# Side-chain swaps in a nanobody against a NifU domain protein

The starting design is a 125-residue nanobody modelled against a Chloroflexota protein, the NIF system FeS cluster assembly NifU N-terminal domain-containing protein. Every structure and binding outcome here is computed rather than measured.

Target sequence: MDQNNIDDIYRDRIILDHCRNPRNTSPIEYFDLKGDAVNPFCGDEIHFQIVLKGENSIERIQFSGEGCAINMASGSLLSEAVTGLTLKEAGQLAIRFVESMRKPIGEKVEGSFIGELSALISVRNFPVRVKCALLAWSALEDAISERK

Starting design: EVQLVESGGGLVQPGGSLRLSCAASGFNFSAGQMSWVRQAPGKGLEWVATITRTPHLTYYVDSVKGRFTISRDNAKKSLYLQMNSLRAEDTAVYYCARDAKGRRSRGRQNRIEHRGQGTLVTVSS

A model of the two together, with the target as the first chain:
């Protein structure tokens, strides 16, 4: 998807909402885990700070980012989808999402995703934007890997 | 201590291929992004390619896109750069680099936390 197709990005009301009104962006004072991912070609960035409940569960996640609408919406949607999950569940969700996004156009996407996250599956129709949708998931995996 | 050791450089004719390797130790290799950067004689550092942890998202500078492939093997703590269709302008010292963690990237060199000693690639007839 190029700059001349900005209306295509806004056809999905959920993607538009999360791009313009990103969730979980309020600053936090303390966090247990931190994850980051950067696309050094275009400068897209995703940053997460995670507060754990006990040692295993995501109590709160702070999202910040920079980049295209799909990048920002993905970070916002991811942050909502993983709140309340264990780190293991969040990692499993990431595997399923990445696999779904990488399936060829026309193949059926198996299973459902939590809440509004399923809106990102339509990004498969714009192959040049798939990396935009996946950067946030790399940042999440970066954060989780600090525990292992 | 953090160590990054590049290998696989050499003299190759235009159109040839080389595979660079980087052995990493002293840090959690499976975390974070890894990059290849290069420095041609008399020039500054140029970013070449980056690979994220998981998923393996890859990014390339336009001049190498389609010719170079970055990959990583987290179990072997190794980073690779497959370079095909080499050109004279690819001549440079190539460095394996660990991207800075926990800092917002605002400059070209600000993202590099550690790099190795480099391996020389010379593309000449």
């Amino acid at each position: 998807m190029d700059q001349n197709n900005i209306d295509d990005i806004y056809r999905d009301r959920i993607i538009l909402d999360h791009c313009r009104n990103p969730r979980n962006t309020s600053p936090i004072e303390y966090f247990d885990l931190k994850g980051d991912a950067v696309n050094p070609f275009c400068g897209d960035e995703i940053h997460f700070q995670i507060v754990l409940k006990g040692e295993n569960s995501i109590e709160r996640i702070q999202f910040s980012g920079e980049g295209c609408a799909i990048n920002m919406a993905s970070g916002s949607l991811l942050s909502e989808a993983v709140t309340g999950l264990t780190l293991k569940e969040a990692g499993q969700l990431a595997i399923r999402f990445v696999e779904s996004m990488r399936k060829p156009i026309g193949e059926k996407v198996e299973g459902s995703f939590i809440g509004e996250l399923s809106a990102l599956i339509s990004v498969r129709n714009f192959p040049v934007r798939v990396k935009c949708a996946l950067l946030a998931w790399s940042a999440l995996e970066d954060a989780i890997s600090e525990r292992k | 201590e953090v160590q990054l050791v590049e290998s696989g450089g050499g003299l190759v004719q235009p159109g040839g291929s080389l595979r660079l390797s980087c052995a990493a130790s002293g840090f959690n290799f499976s975390a974070g992004q890894m990059s290849w950067v290069r420095q041609a004689p008399g020039k500054g550092l140029e970013w070449v390619a980056t690979i994220t942890r998981t998923p393996h998202l890859t990014y390339y500078v336009d001049s190498v896109k389609g010719r170079f492939t970055i990959s990583r093997d987290n179990a072997k703590k190794s980073l690779y750069l497959q370079m095909n269709s080499l050109r004279a302008e690819d001549t440079a010292v190539y460095y394996c680099a660990r991207d800075a963690k926990g800092r917002r990237s605002r400059g070209r060199q600000n993202r590099i936390e550690h790099r190795g000693q480099g391996t020389l690639v010379t593309v000449s007839s």

Numbering runs sequentially along each chain, without an antibody scheme. The binder's CDR2 loop lies along a target helix running through K131, S138, E141 and D142, while the backbone of G32 in CDR1 hydrogen-bonds to target D142. Binder W47, T50, Y59 and D62 gather around the target's N39–F41 loop. From CDR3, K101 forms salt bridges with target D142 and E146.

## G32K

With G32K, the binder is predicted to rank far below the starting design. Glycine brings its backbone within bonding distance of target D142, whereas the lysine design cannot be placed reliably. So close an approach probably leaves no room for a long side chain.

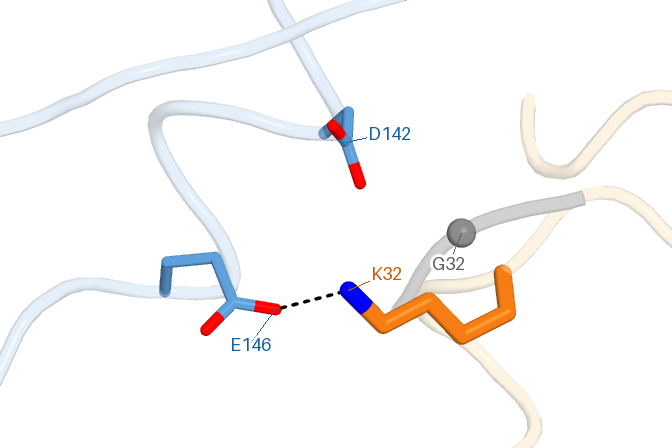
G32K beside target D142 and E146, with the old side chain gray, the new one orange and target residues blue. Only one of the repeated predictions is pictured each time, with dashes for its possible hydrogen bonds; some don't hold up in repeat predictions, and the text doesn't count them.

## P55I, R106K and Q109R

Carrying P55I, R106K and Q109R, the binder is expected to bind worse than the start. Beforehand, P55 rests on target V98 and S138, R106 pairs with target E66, and Q109 has no lasting partner. The new pose is uncertain, and no single swap can be blamed.

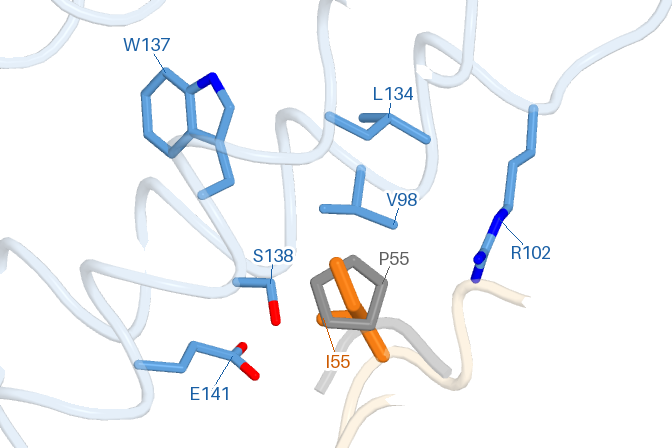
P55I with target V98, W137 and S138.

## T50G and R53K

Together, T50G and R53K give a large predicted loss of affinity. In the start, T50 lies against target P40, while R53 touches target S145 and forms a salt bridge with E141. Glycine removes packing surface and lysine changes the charged group's geometry, but without a dependable pose their effects remain unclear. The start is still the best design so far.

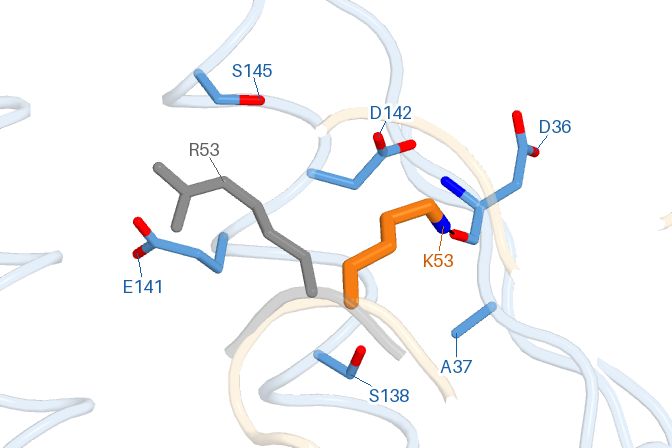
R53K with target E141, D142 and S145.

## N110P

With N110P, the binder is predicted to rank above the start. Asparagine has no stable target contact, and proline only grazes target P40. More happens nearby: binder R103 gains contacts with target H47 and S64, and binder R104 settles on target V38, although binder R53 loses its packing on target E141. Proline restricts the backbone, so it may help by shaping CDR3. The swap is carried forward.

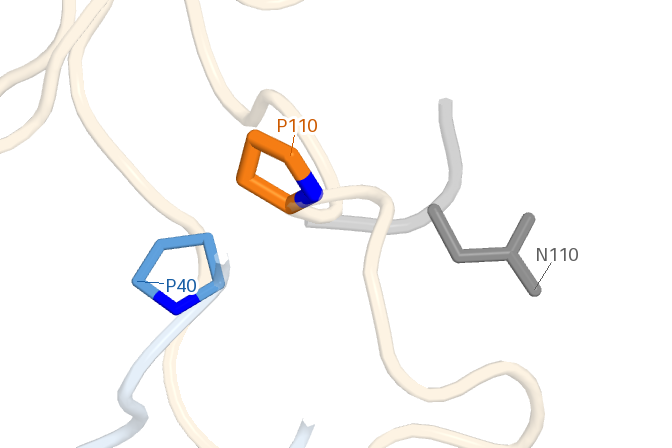
N110P near target P40, with the old binder laid onto the new pose.

## R103W

Carrying R103W, the binder is modelled to bind worse than the best design so far. Arginine lies against target H47 and hydrogen-bonds to S64; tryptophan moves to target V38. Binder R104 loses its hold on target V38 and E45, and binder R108 loses a bond to target F41. The bulky ring seems to displace a useful neighbor.

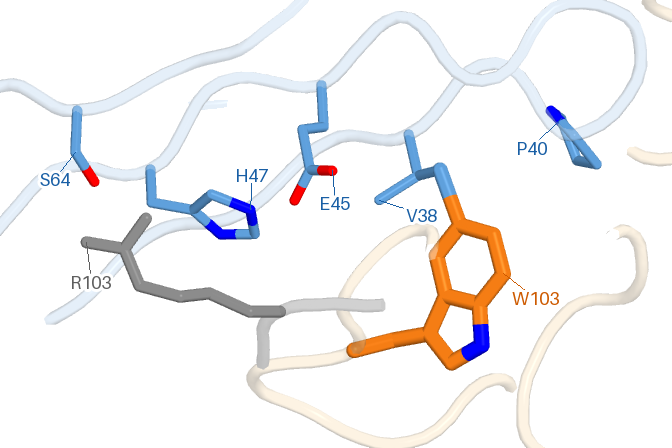
R103W with target V38, E45, H47 and S64.

## A31V

A31V leaves predicted affinity about the same. Alanine only brushes target D142 and S145, while valine packs against S145 and E146, and binder R53 adds a bond to target S145. Extra nonpolar contact may be worth little on this polar patch. Alanine stays.

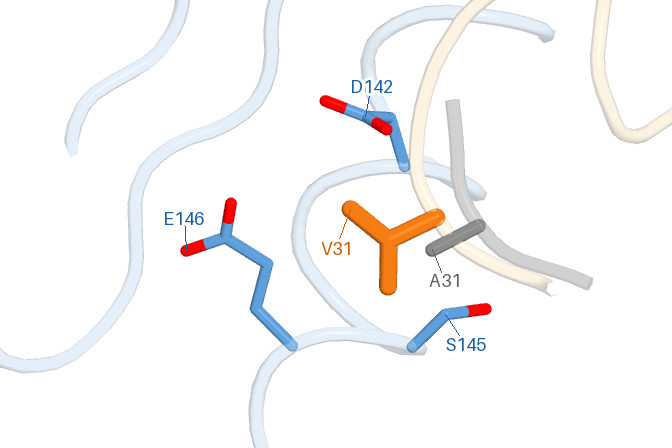
A31V with target D142, S145 and E146.

## R103E

With R103E, the binder is predicted to rank below the best design so far. Glutamate keeps both the packing on target H47 and the hydrogen bond to S64, so the contacts do not explain the drop. Repulsion from nearby target E45 is one possibility.

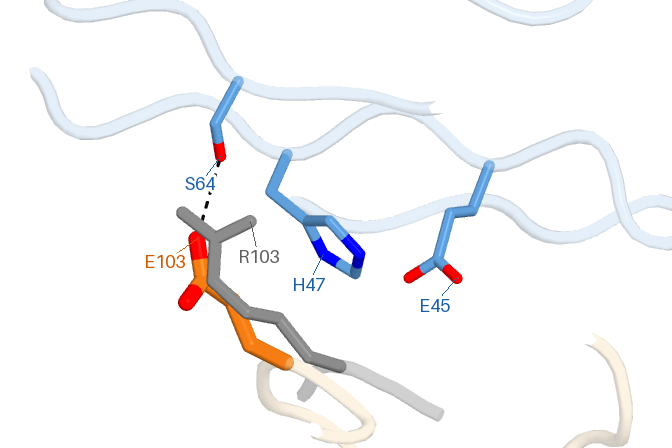
R103E with target E45, H47 and S64.

## G32R

Carrying G32R, the binder is expected to bind far worse. Glycine's backbone bond to target D142 again gives way to an unresolved pose. A positive charge looks attractive beside aspartate, but lysine and arginine together suggest that space matters more here.

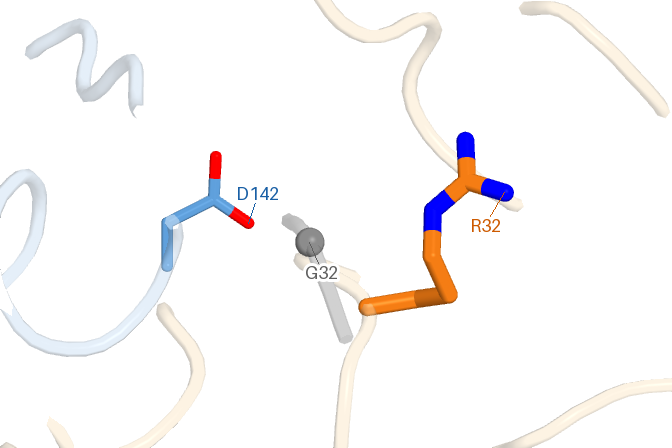
G32R beside target D142.

## R53S

R53S brings a large predicted gain in affinity. Arginine's salt bridge with target E141 disappears, but serine nestles against E141 and D142 and bonds through its backbone to target S138. Elsewhere, binder T52 bonds to target S138, binder N28 bonds to the backbone of target S145, and binder P55 reaches target W137.

A shorter side chain plausibly lets the whole loop sit closer to the helix, which can be worth more than a salt bridge. R53S joins N110P in the best design so far.

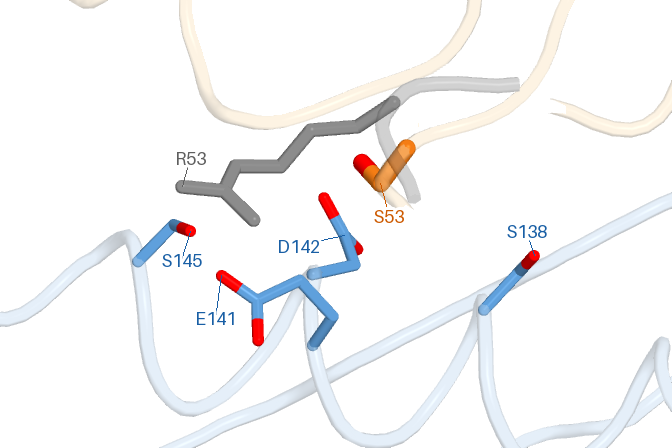
R53S with target S138, E141, D142 and S145.

## A31S and D99I

With A31S and D99I, the binder is predicted to rank higher, and both are kept. Where alanine made glancing contact, serine hydrogen-bonds to the side chain and backbone of target D142 and rests on S145. Position 99 has no steady target contact in either form. Binder Y59 shifts from target P40 onto F41, K131 and L135.

The hydroxyl suits its polar surroundings, but removing a negative charge near an acidic target could also help, so the credit cannot be divided.

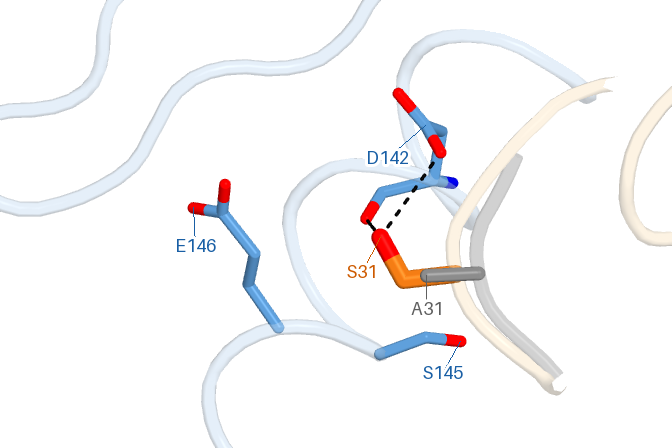
A31S with target D142, S145 and E146.

## T54H, T58E and Y59I

Carrying T54H, T58E and Y59I, the binder is modelled to bind worse than the best design so far. Position 54 touches the target only lightly either way. E58 lacks threonine's backbone bond to target K131, and I59 keeps target N39 and F41 but no longer reaches K131 or L135. A looser grip on this end of the helix may explain the loss, though no swap is isolated.

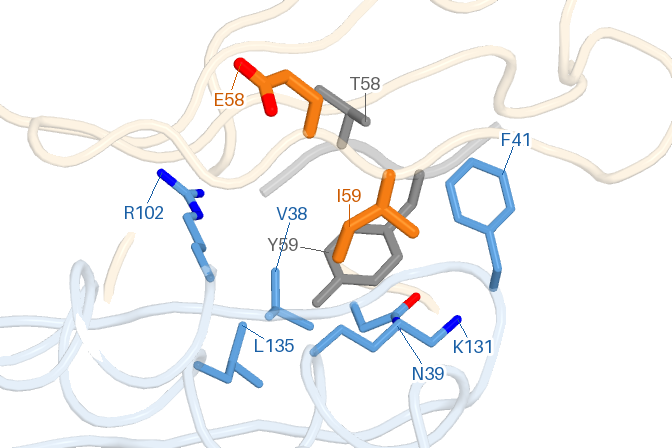
Y59I and T58E with target N39, F41, R102, K131 and L135.

## T52S, L57F and Y59N

The combination of T52S, L57F and Y59N gives a large predicted loss of affinity. S52 loses threonine's hydrogen bond to target S138. F57 keeps target L134 and spreads onto V98, W137 and S138, but leaves L135. N59 also gives up target L135, along with N39. Binder N28 and S31 lose hydrogen bonds too, suggesting that the combined change unseats the binder along the helix.

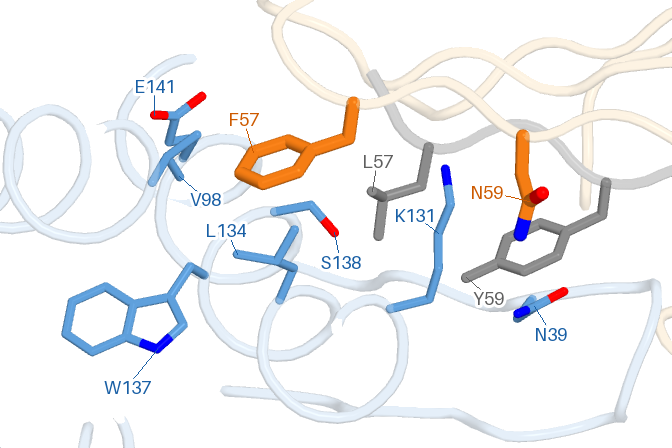
L57F and Y59N with target N39, V98, K131, L134 and W137.

## R103P

With R103P, the binder is predicted to rank alongside the best design so far, and the swap is not kept. Proline retains the packing on target H47 without the bond to S64. Neither that bond nor a positive charge appears essential, so tryptophan and glutamate probably suffer from what they introduce.

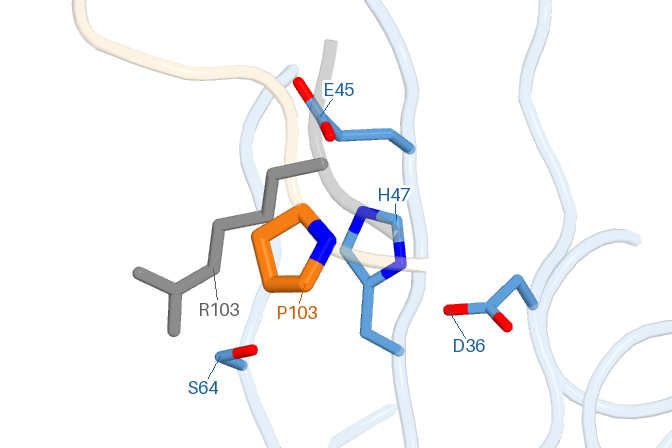
R103P with target H47 and S64.

## Q33V

Carrying Q33V, the binder is expected to bind worse. Glutamine both touches target V38 and hydrogen-bonds to its backbone. Valine contacts target A37 and V38, but its side chain cannot form that bond, and binder S53, Y59 and V61 also lose packing. This target strand seems to prefer a polar partner.

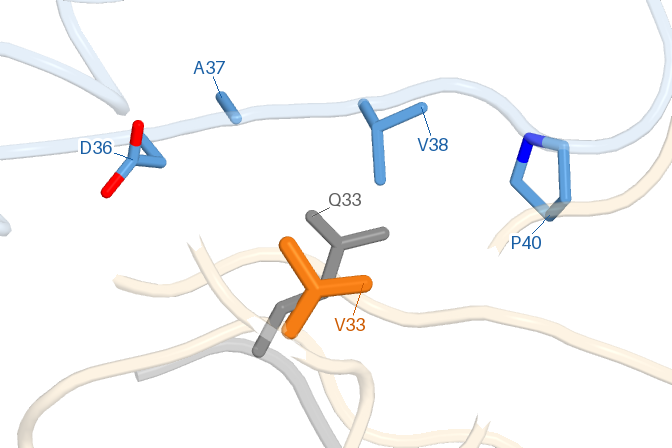
Q33V with target A37 and V38.

## P55H

P55H leaves predicted affinity about level. Histidine keeps proline's packing on target V98 and S138, adds E141, and trades a backbone bond with target S138 for one with R102. Binder S53 now hydrogen-bonds to target D142. The added contacts bring no clear benefit, and proline stays.

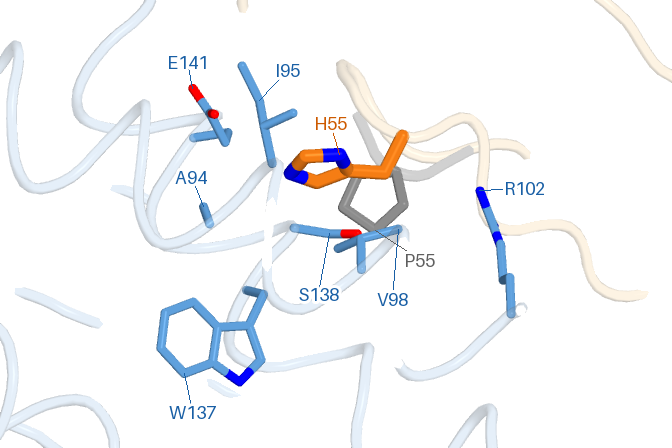
P55H with target V98, R102, S138 and E141.

## P55I, R103P and R108N

With P55I, R103P and R108N, the binder is predicted to rank above the best design so far, and all three are kept. I55 extends proline's packing on target V98 and S138 to W137 and E141, while its backbone bond moves to target R102. P103 keeps target H47 but drops S64, and N108 loses arginine's faint touch on target P40.

Because R103P alone is neutral, hydrophobic packing by I55 is a tempting explanation. However, R108N is never tested alone, and P55I also appears in an earlier losing combination, so any benefit may depend on context.

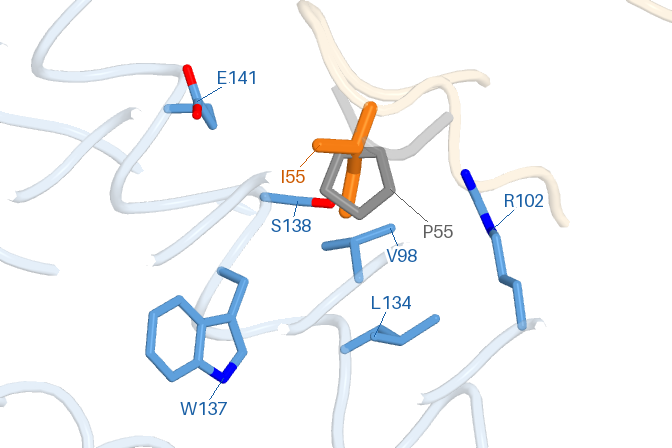
P55I with target V98, R102, W137, S138 and E141.

## What this target wants from a binder

The best design overall carries A31S, R53S, P55I, D99I, R103P, R108N and N110P. It has a confidently modelled interface and is predicted to bind far better than the start.

Final design: EVQLVESGGGLVQPGGSLRLSCAASGFNFSSGQMSWVRQAPGKGLEWVATITSTIHLTYYVDSVKGRFTISRDNAKKSLYLQMNSLRAEDTAVYYCARIAKGPRSRGNQPRIEHRGQGTLVTVSS

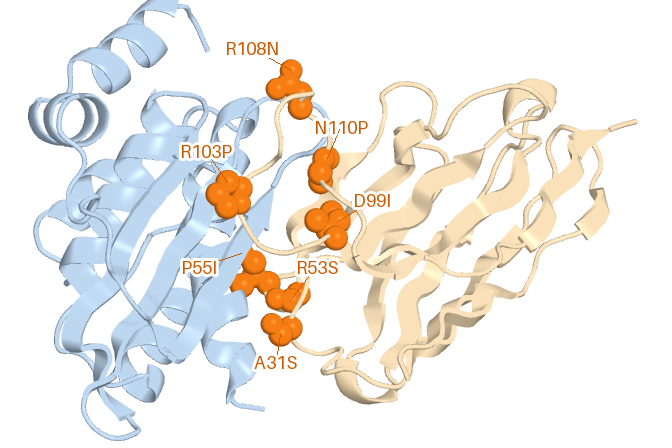
The whole final complex, with the target pale blue, the binder pale orange and side chains that differ from the start as orange spheres.

Along the target helix from S138 to E146, the predictions favor small binder residues that can approach closely and hydrogen-bond: S31, G32, T52 and S53. Binder K101 supplies the salt bridges there. On the more hydrophobic surface of target V98, L134, L135 and W137, the favored design places aliphatic I55 and L57, while binder Y59 spans from the helix to the target's N39–F41 loop.

At target V38, the predictions favor a side chain that bonds to the backbone, as binder Q33 does. Binder W47, T50 and P110 surround target P40, and binder R104 bonds to the backbone of that loop and pairs with target E45. Binder position 103 accepts arginine or proline against target H47.

The predictions disfavor long basic side chains at binder position 32, arginine at 53, valine at 33, and tryptophan or glutamate at 103. Replacing Y59 also fares poorly, though only combinations test it. Overall, they favor a close fit with well-placed hydrogen bonds over added bulk or charge.